User: The target is an IS5 family transposase from Cytophagales: MRRHELTEREWKVVEPHTLGRLGTGRDNRLFVNAVLYRVRTGVAWRDLPERFGPWNTAARRFRRWAQAGVWEALFQAVQEPDYAWVLIDSTTAKAHKAAAGPKKSTPAAEALGRSRGGFCTKVHAVVDALGNGLHLVLTPGQAADSPQLPVLLAALPESPGAVVADKAYDTNAVLDTLAQQQAEAVIPPKATRLDQRGYDDNLYADRNKVERFFGRLKEARGFATRYEKTASSFLAVAHLLAALDWMR

The starting design is a 65-residue minibinder: ELEAIRREFTAFFERELGGPEARSWAALLEREMRHPDFGSTSEGRAAYVAELEDDLRDIAERLRQ

Structure prediction before any mutation:
């Protein structure tokens, strides 16, 4: 088996989510392996090995399938979540110059925020009690973390028993959201709070599971650095990697 | 040839997808058709169209659920 390629078990899980399976005689397994080659190595589409066929076909199909929600559907389908508690955090990915957007959309619309080193994107995640990904959201890199907690929780099919996050998420809006869902807030109070609420220290000790989740995904160069011009394509990279992470 | 492709898929997008999604897909198609490598031959364009049609059939089917 070539490095970066799907195992037979992984392919059996991926195959039902592919498009055009019977109509054109195309090799969807070869295509997904081409995507993984680029995602894991960070090479340009033009530099894909010839065995994957025309690079432009792969690039266009990847974008089309991202718009169709194929990669997100795969990510959702592989999950066997434990909602006893969830953990929320974010990470940044610097954008490569290849991700510089065309004039038709603003950098912010593509989740690109300007910094001294160029553009960056923030990836917000909610993971389950074992550190496996449940939902992902992109923002420009300078965007605040706490507004994304309600967005992440709203995407879950059931309310978690507790939510673990660092003190950057200690806002009234977040606390009100958790109270409405009857979820325990495992979030340290900011030093400026008049009410220095207690929280479950033992459960909070697990907060690094979301950092480890990001660490596993960042082993792929195409997640550690953003090469995708659009937010939908970069999110598709993250969805594919998070789905494979479930299958490990 | 390009205008016929545009007309065919515009009708499909409006019929099967609905307002915001139809506009999003139309924008994607326009971007792909402007690319210098968009089917430099008639065969290349036909192959791209056939692939898009197959994908859109699966997409439309999933949206009806």
């Amino acid at each position: 088996m070539r490095r970066h390629e799907l195992t037979e078990r992984e392919w059996k899980v991926v195959e039902p989510h592919t498009l055009g399976r019977l109509g054109t005689g195309r090799d969807n397994r070869l295509f997904v392996n081409a995507v993984l080659y680029r995602v894991r190595t960070g090479v340009a589409w033009r530099d894909l090995p010839e065995r994957f066929g025309p690079w432009n076909t792969a690039a266009r199909r990847f974008r089309r399938w991202a718009q169709a929600g194929v990669w997100e559907a795969l990510f959702q389908a592989v999950q066997e979540p434990d909602y006893a508690w969830v953990l929320i955090d974010s990470t940044t990915a610097k954008a490569h110059k290849a991700a510089a957007g065309p004039k038709k959309s603003t950098p912010a619309a593509e989740a690109l925020g300007r910094s001294r080193g160029g553009f960056c994107t923030k990836v917000h995640a909610v993971v389950d009690a074992l550190g496996n990904g449940l939902h992902l959201v992109l923002t420009p890199g300078q965007a605040a973390d706490s507004p994304q907690l309600p967005v992440l929780l709203a995407a879950l099919p059931e309310s978690p028993g507790a939510v673990v996050a660092d003190k950057a998420y200690d806002t009234n809006a977040v606390l009100d959201t958790l109270a409405q869902q009857q979820a325990e807030a495992v979030i340290p109070p900011k030093a400026t709070r008049l009410d220095q609420r207690g929280y479950d220290d033992n459960l909070y000790a697990d907060r690094n599971k979301v950092e480890r989740f990001f660490g596993r995904l960042k082993e792929a160069r195409g997640f550690a650095t953003r090469y995708e011009k659009t937010a939908s394509s970069f999110l598709a990279v993250a969805h594919l990697l998070a789905a494979l992470d479930w299958m490990r | 040839e390009l205008e016929a492709i545009r007309r065919e898929f515009t009708a499909f997008f409006e019929r099967e997808l609905g307002g915001p999604e139809a506009r999003s897909w139309a924008a994607l198609l326009e971007r792909e058709m402007r690319h210098p490598d968009f089917g430099s031959t008639s065969e290349g364009r036909a192959a791209y169209v056939a692939e898009l049609e197959d994908d859109l059939r699966d997409i439309a089917e999933r949206l009806r659920q």

How does it sit?

Advisor: Its second and third helices lie against an arginine-rich patch. Binder Trp25 and Leu28 rest on target Arg64 and Gln67, while binder Glu32, Glu51 and Asp55 form salt bridges with target arginines. All structures here are computed models, and the binding outcomes are predictions drawn from them, not measurements.

User: Each mutant is built on and compared with the incumbent, the best design so far. Does p.Tyr48Gln/p.Asp55Met weaken the binder's hold?

Advisor: Yes, the predicted hold is far weaker. In helix 3, Tyr48 lies against target Arg60, while Asp55 pairs with target Arg26 and Arg64 and hydrogen-bonds to Trp65. The replacements remove a ring and a charge together, and the mutant has no reliable pose, so neither can be singled out.

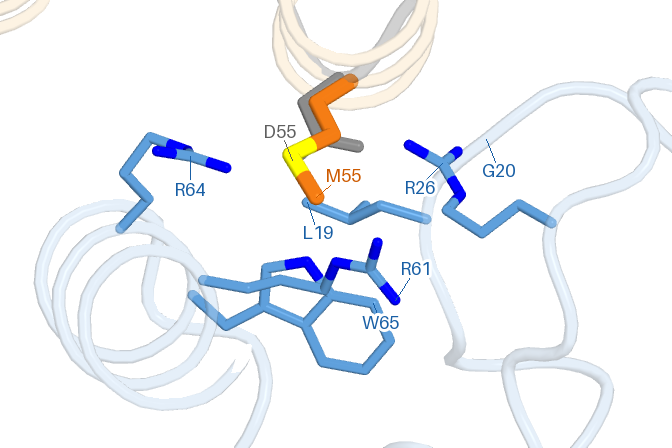
Binder p.Asp55Met near target Arg26, Arg64 and Trp65, with the old side chain gray, the new one orange and target residues blue. Throughout, dashed lines are the polar contacts of just the one model drawn; the text counts only contacts that most of the models share.

User: Is p.Leu28Phe an upgrade or a downgrade?

Advisor: A large predicted upgrade, and it becomes the incumbent. This helix 2 position keeps target Arg64 and Gln67 and now reaches Arg63, probably because a broad ring offers the long arginine side chains more surface. Binder His35 and Asp37 also gain contacts, though Glu32 loses its salt bridge to target Arg60.

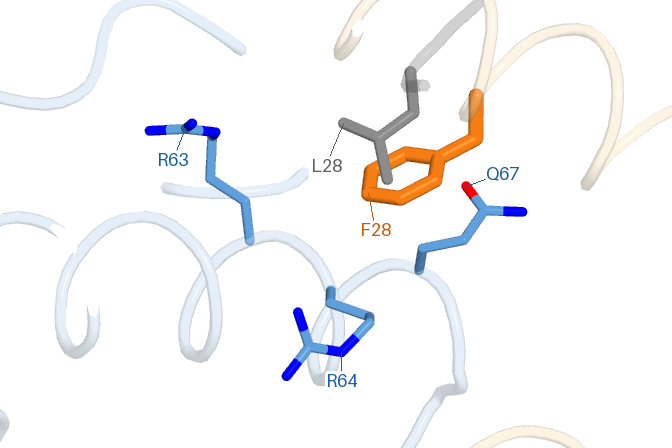
Binder p.Leu28Phe beside target Arg63, Arg64 and Gln67.

User: Evaluate the effect of p.Gly39Pro on affinity.

Advisor: Predicted affinity increases, so Pro39 is carried forward. Glycine in this binder loop only grazes target Arg60, whereas the proline ring settles against it. Proline may also stiffen the loop.

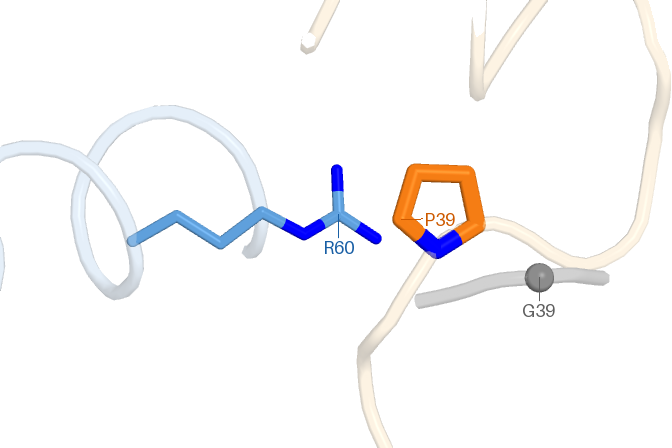
Binder p.Gly39Pro beside target Arg60.

User: Suppose I say p.Glu51Gln impairs recognition of the target. True?

Advisor: True, modelled recognition is impaired, and Glu51 stays. From helix 3 it forms salt bridges with target Arg26, Arg61 and Arg64. Glutamine is similar in size but neutral, and only skims the surface, which suggests that the charge matters here.

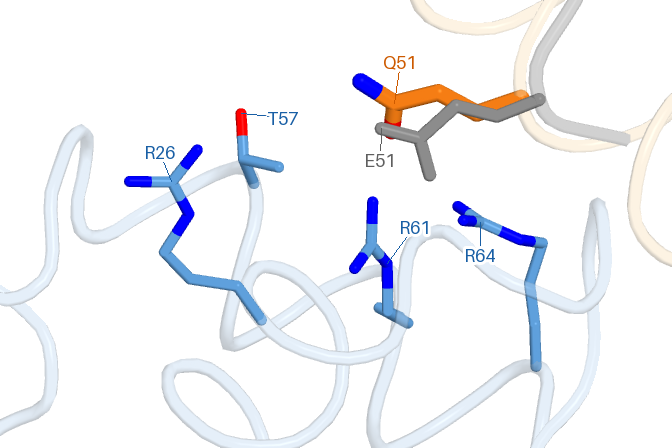
Binder p.Glu51Gln among target Arg26, Thr57, Arg61 and Arg64.

User: True or false: p.Glu32Ser/p.Asp55Ser costs some binding.

Advisor: True, much of the predicted binding is lost, and no dependable pose emerges. In the incumbent, Glu32 pairs with target Arg63, and Asp55 with target Arg26 and Arg64. Short, neutral serines presumably cannot stand in for these acids, though each replacement's share is unknown.

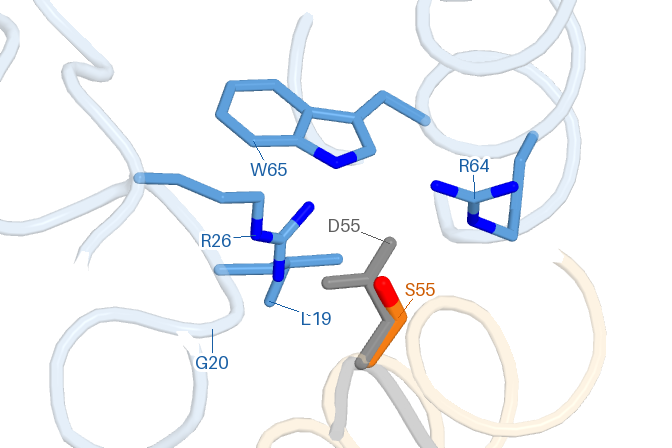
Binder p.Asp55Ser, laid onto the incumbent's pose, near target Arg26, Arg64 and Trp65.

User: Characterise the binding outcome of p.Trp25His/p.Arg34Gln.

Advisor: Binding is predicted to be impaired, so neither is kept. In helix 2, Trp25 covers target Arg64, Gln67 and Ala68, while the smaller histidine merely brushes the last two. Gln34 removes a positive charge near target Lys104 but hardly reaches that residue. The mutant does not separate these effects.

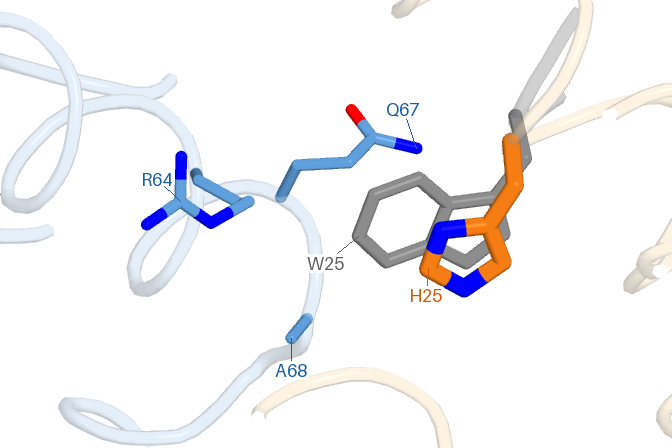
Binder p.Trp25His beside target Arg64, Gln67 and Ala68.

User: Does p.Trp25Asn loosen the hold on the target?

Advisor: Yes, the computed hold is greatly reduced. Asparagine keeps only a faint touch on target Gln67, and binder Asp55 stops packing against target Arg64. A small polar group seems unable to replace tryptophan's wide surface.

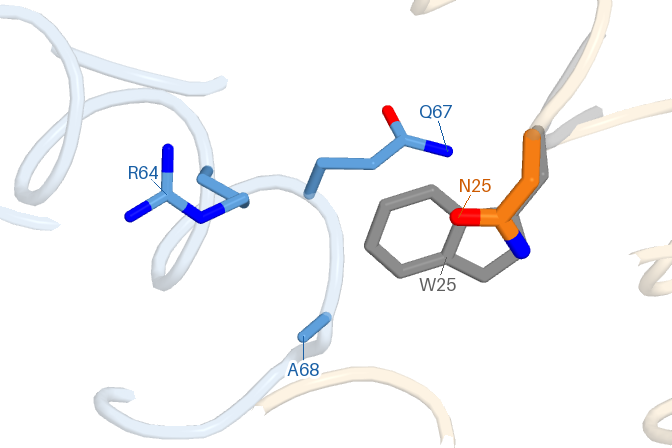
Binder p.Trp25Asn with target Arg64, Gln67 and Ala68.

User: For binding, is p.Phe9Gln/p.Ile59Val an upgrade or a downgrade?

Advisor: A predicted upgrade, and both replacements enter the incumbent. Position 9, in helix 1, has no stable target contact before or after. In helix 3, Val59 keeps isoleucine's contact with target Leu19 but gives up Ala68. Elsewhere, binder Arg31 gains a hydrogen bond to target Gln67, and binder Asp54 one to the backbone of target Arg21. Contacts at the replaced positions do not explain the gain, and neither replacement can be credited alone.

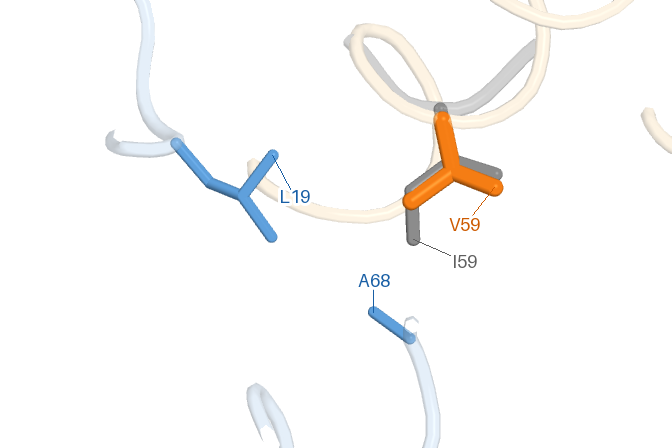
Binder p.Ile59Val near target Leu19 and Ala68.

User: Evaluate what p.Asp54Asn does to affinity.

Advisor: There is no discernible effect on predicted affinity, so the incumbent stands. Asp54, in helix 3, has salt bridges to target Arg21 and Arg26. Asparagine loses them but still lies against target Gly20 and Arg21 and keeps the backbone hydrogen bond. This charge appears dispensable.

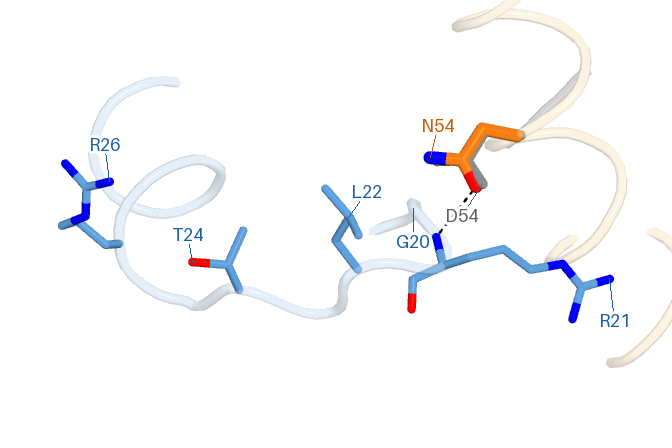
Binder p.Asp54Asn near target Gly20, Arg21 and Arg26.

User: Statement: p.Asp54Val impairs recognition. True?

Advisor: Not true; modelled recognition stays about steady, and Asp54 remains. Valine forfeits the hydrogen bond as well as the salt bridges, only grazing target Gly20, Thr24 and Arg26. This position's polar contacts with the target loop apparently add little overall.

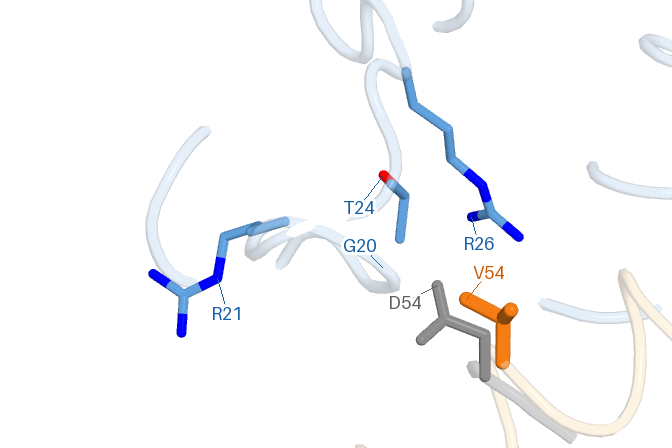
Binder p.Asp54Val near target Gly20, Arg21, Thr24 and Arg26.

User: True or false: p.Trp25Gln/p.Glu51Trp costs the binder some binding.

Advisor: True, the predicted loss is large, and the mutant cannot be placed with confidence. It removes both the ring lying on target Arg64 and the acid pairing with target Arg26, Arg61 and Arg64. Both positions are sensitive to single replacements, so both may contribute.

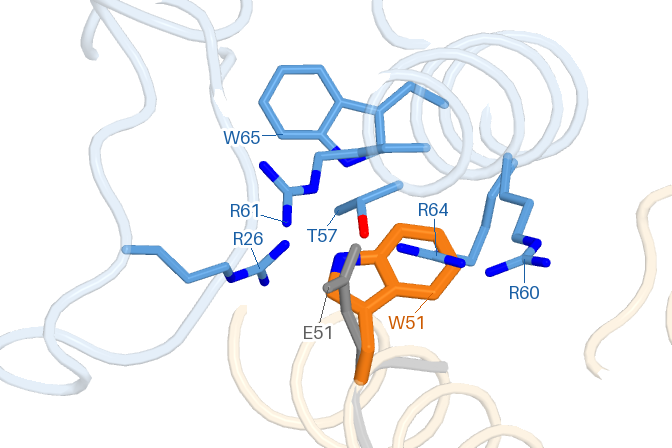
Binder p.Glu51Trp, laid onto the incumbent's pose, among target Arg26, Arg61 and Arg64.

User: Characterise binding with p.Asp37Thr.

Advisor: Predicted binding is essentially unchanged, and Asp37 stays. In this binder loop, either residue touches target Trp55 and hydrogen-bonds through its backbone to target Arg60. Threonine trades salt bridges with target Arg60 and Arg63 for a hydrogen bond to Arg63, which may be compensation enough.

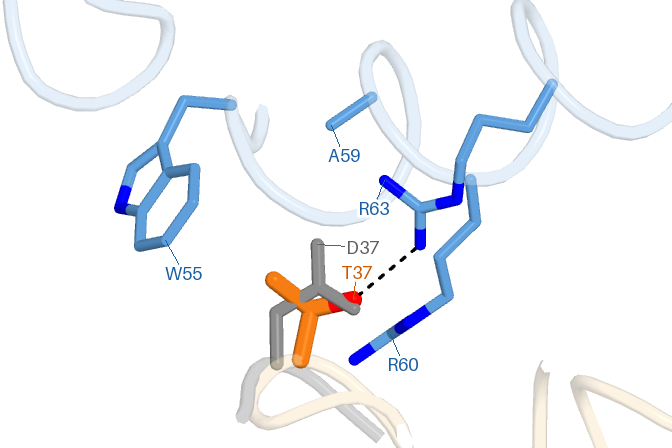
Binder p.Asp37Thr beside target Trp55, Arg60 and Arg63.

User: Does p.Phe28Leu reduce the binder's hold?

Advisor: Yes, the predicted hold is reduced, so Phe28 is retained. The restored leucine touches target Gln67 but lacks the ring's contacts with Arg63 and Arg64, and binder His35 lets go of target Arg63 too. That supports the idea that the ring helps seat the nearby binder loop.

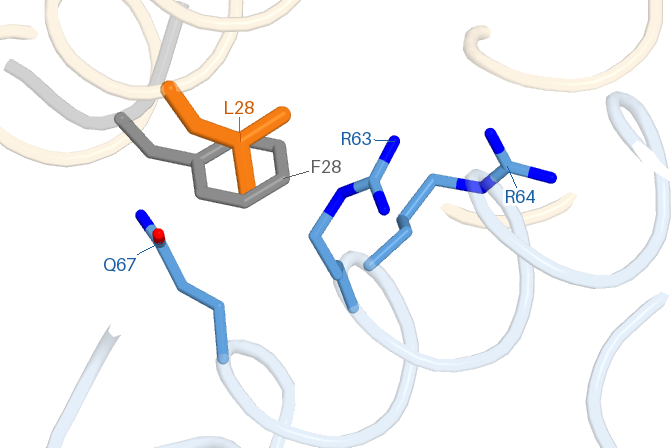
Binder p.Phe28Leu with target Arg63, Arg64 and Gln67.

User: Upgrade or downgrade: p.Arg34Thr?

Advisor: Neither; it is predicted to be a sideways move and is not adopted. Threonine keeps this helix 2 position against target Lys104 while removing the like charge, so any repulsion there is probably minor.

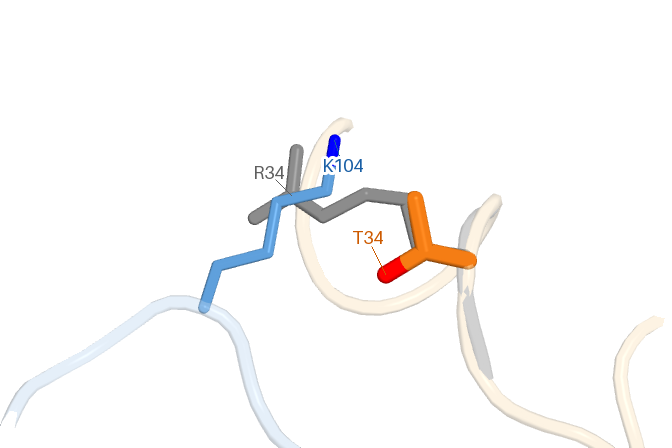
Binder p.Arg34Thr beside target Lys104.

User: Evaluate the effect of p.Trp25Leu on affinity.

Advisor: Computed affinity decreases. Leucine makes only glancing contact with target Gln67, leaving Arg64 and Ala68 without tryptophan's cover. Being hydrophobic seems insufficient here without the large, flat ring.

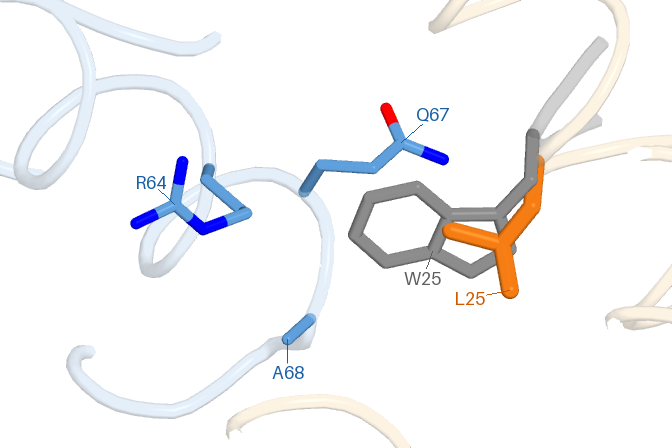
Binder p.Trp25Leu near target Arg64, Gln67 and Ala68.

User: True or false: p.Glu32Tyr/p.Phe38Gln sacrifices binding.

Advisor: True, predicted binding falls sharply, with no trustworthy pose. Tyrosine lacks the charge that pairs binder Glu32 with target Arg63. Binder Phe38 scarcely meets target Arg60, though it might support its own loop. Either replacement, or both, could be responsible.

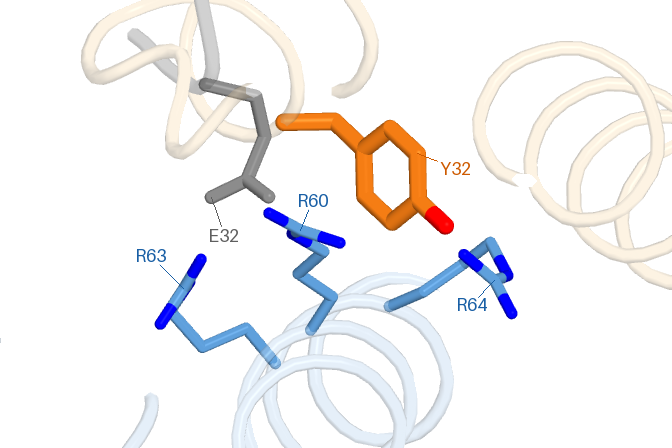
Binder p.Glu32Tyr, laid onto the incumbent's pose, near target Arg60, Arg63 and Arg64.

User: Which design is best overall?

Advisor: The one carrying p.Phe9Gln/p.Leu28Phe/p.Gly39Pro/p.Ile59Val, which has a confidently modelled interface and far better predicted binding than the start: ELEAIRREQTAFFERELGGPEARSWAAFLEREMRHPDFPSTSEGRAAYVAELEDDLRDVAERLRQ

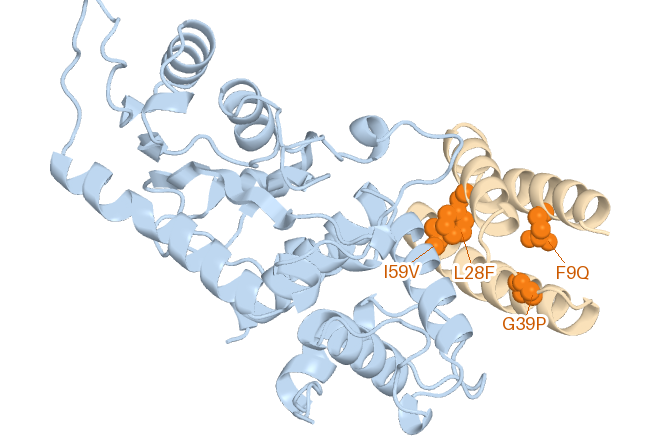
The whole final complex, with the target pale blue, the binder pale orange and side chains that differ from the start as orange spheres.

User: What does this target want from a binder?

Advisor: The predictions favor broad rings and well-placed acids against its arginine-rich helix. On the binder, that means tryptophan at 25 and phenylalanine at 28, together covering target Arg63, Arg64, Gln67 and Ala68. It also means proline at 39 against target Arg60, and glutamate at 51 among target Arg26, Arg61 and Arg64. Binder Glu32, Tyr48 and Asp55 look worth keeping, and Gln9 with Val59 is favored as a pair, but the evidence for all of these comes from double mutants.

Not every salt bridge counts equally: binder positions 37 and 54 tolerate the neutral replacements tried, and removing the positive charge at 34 brings no clear gain. The predictions argue against shrinking the rings at 25 or 28, neutralising Glu51, or removing the acids at 32 and 55 together.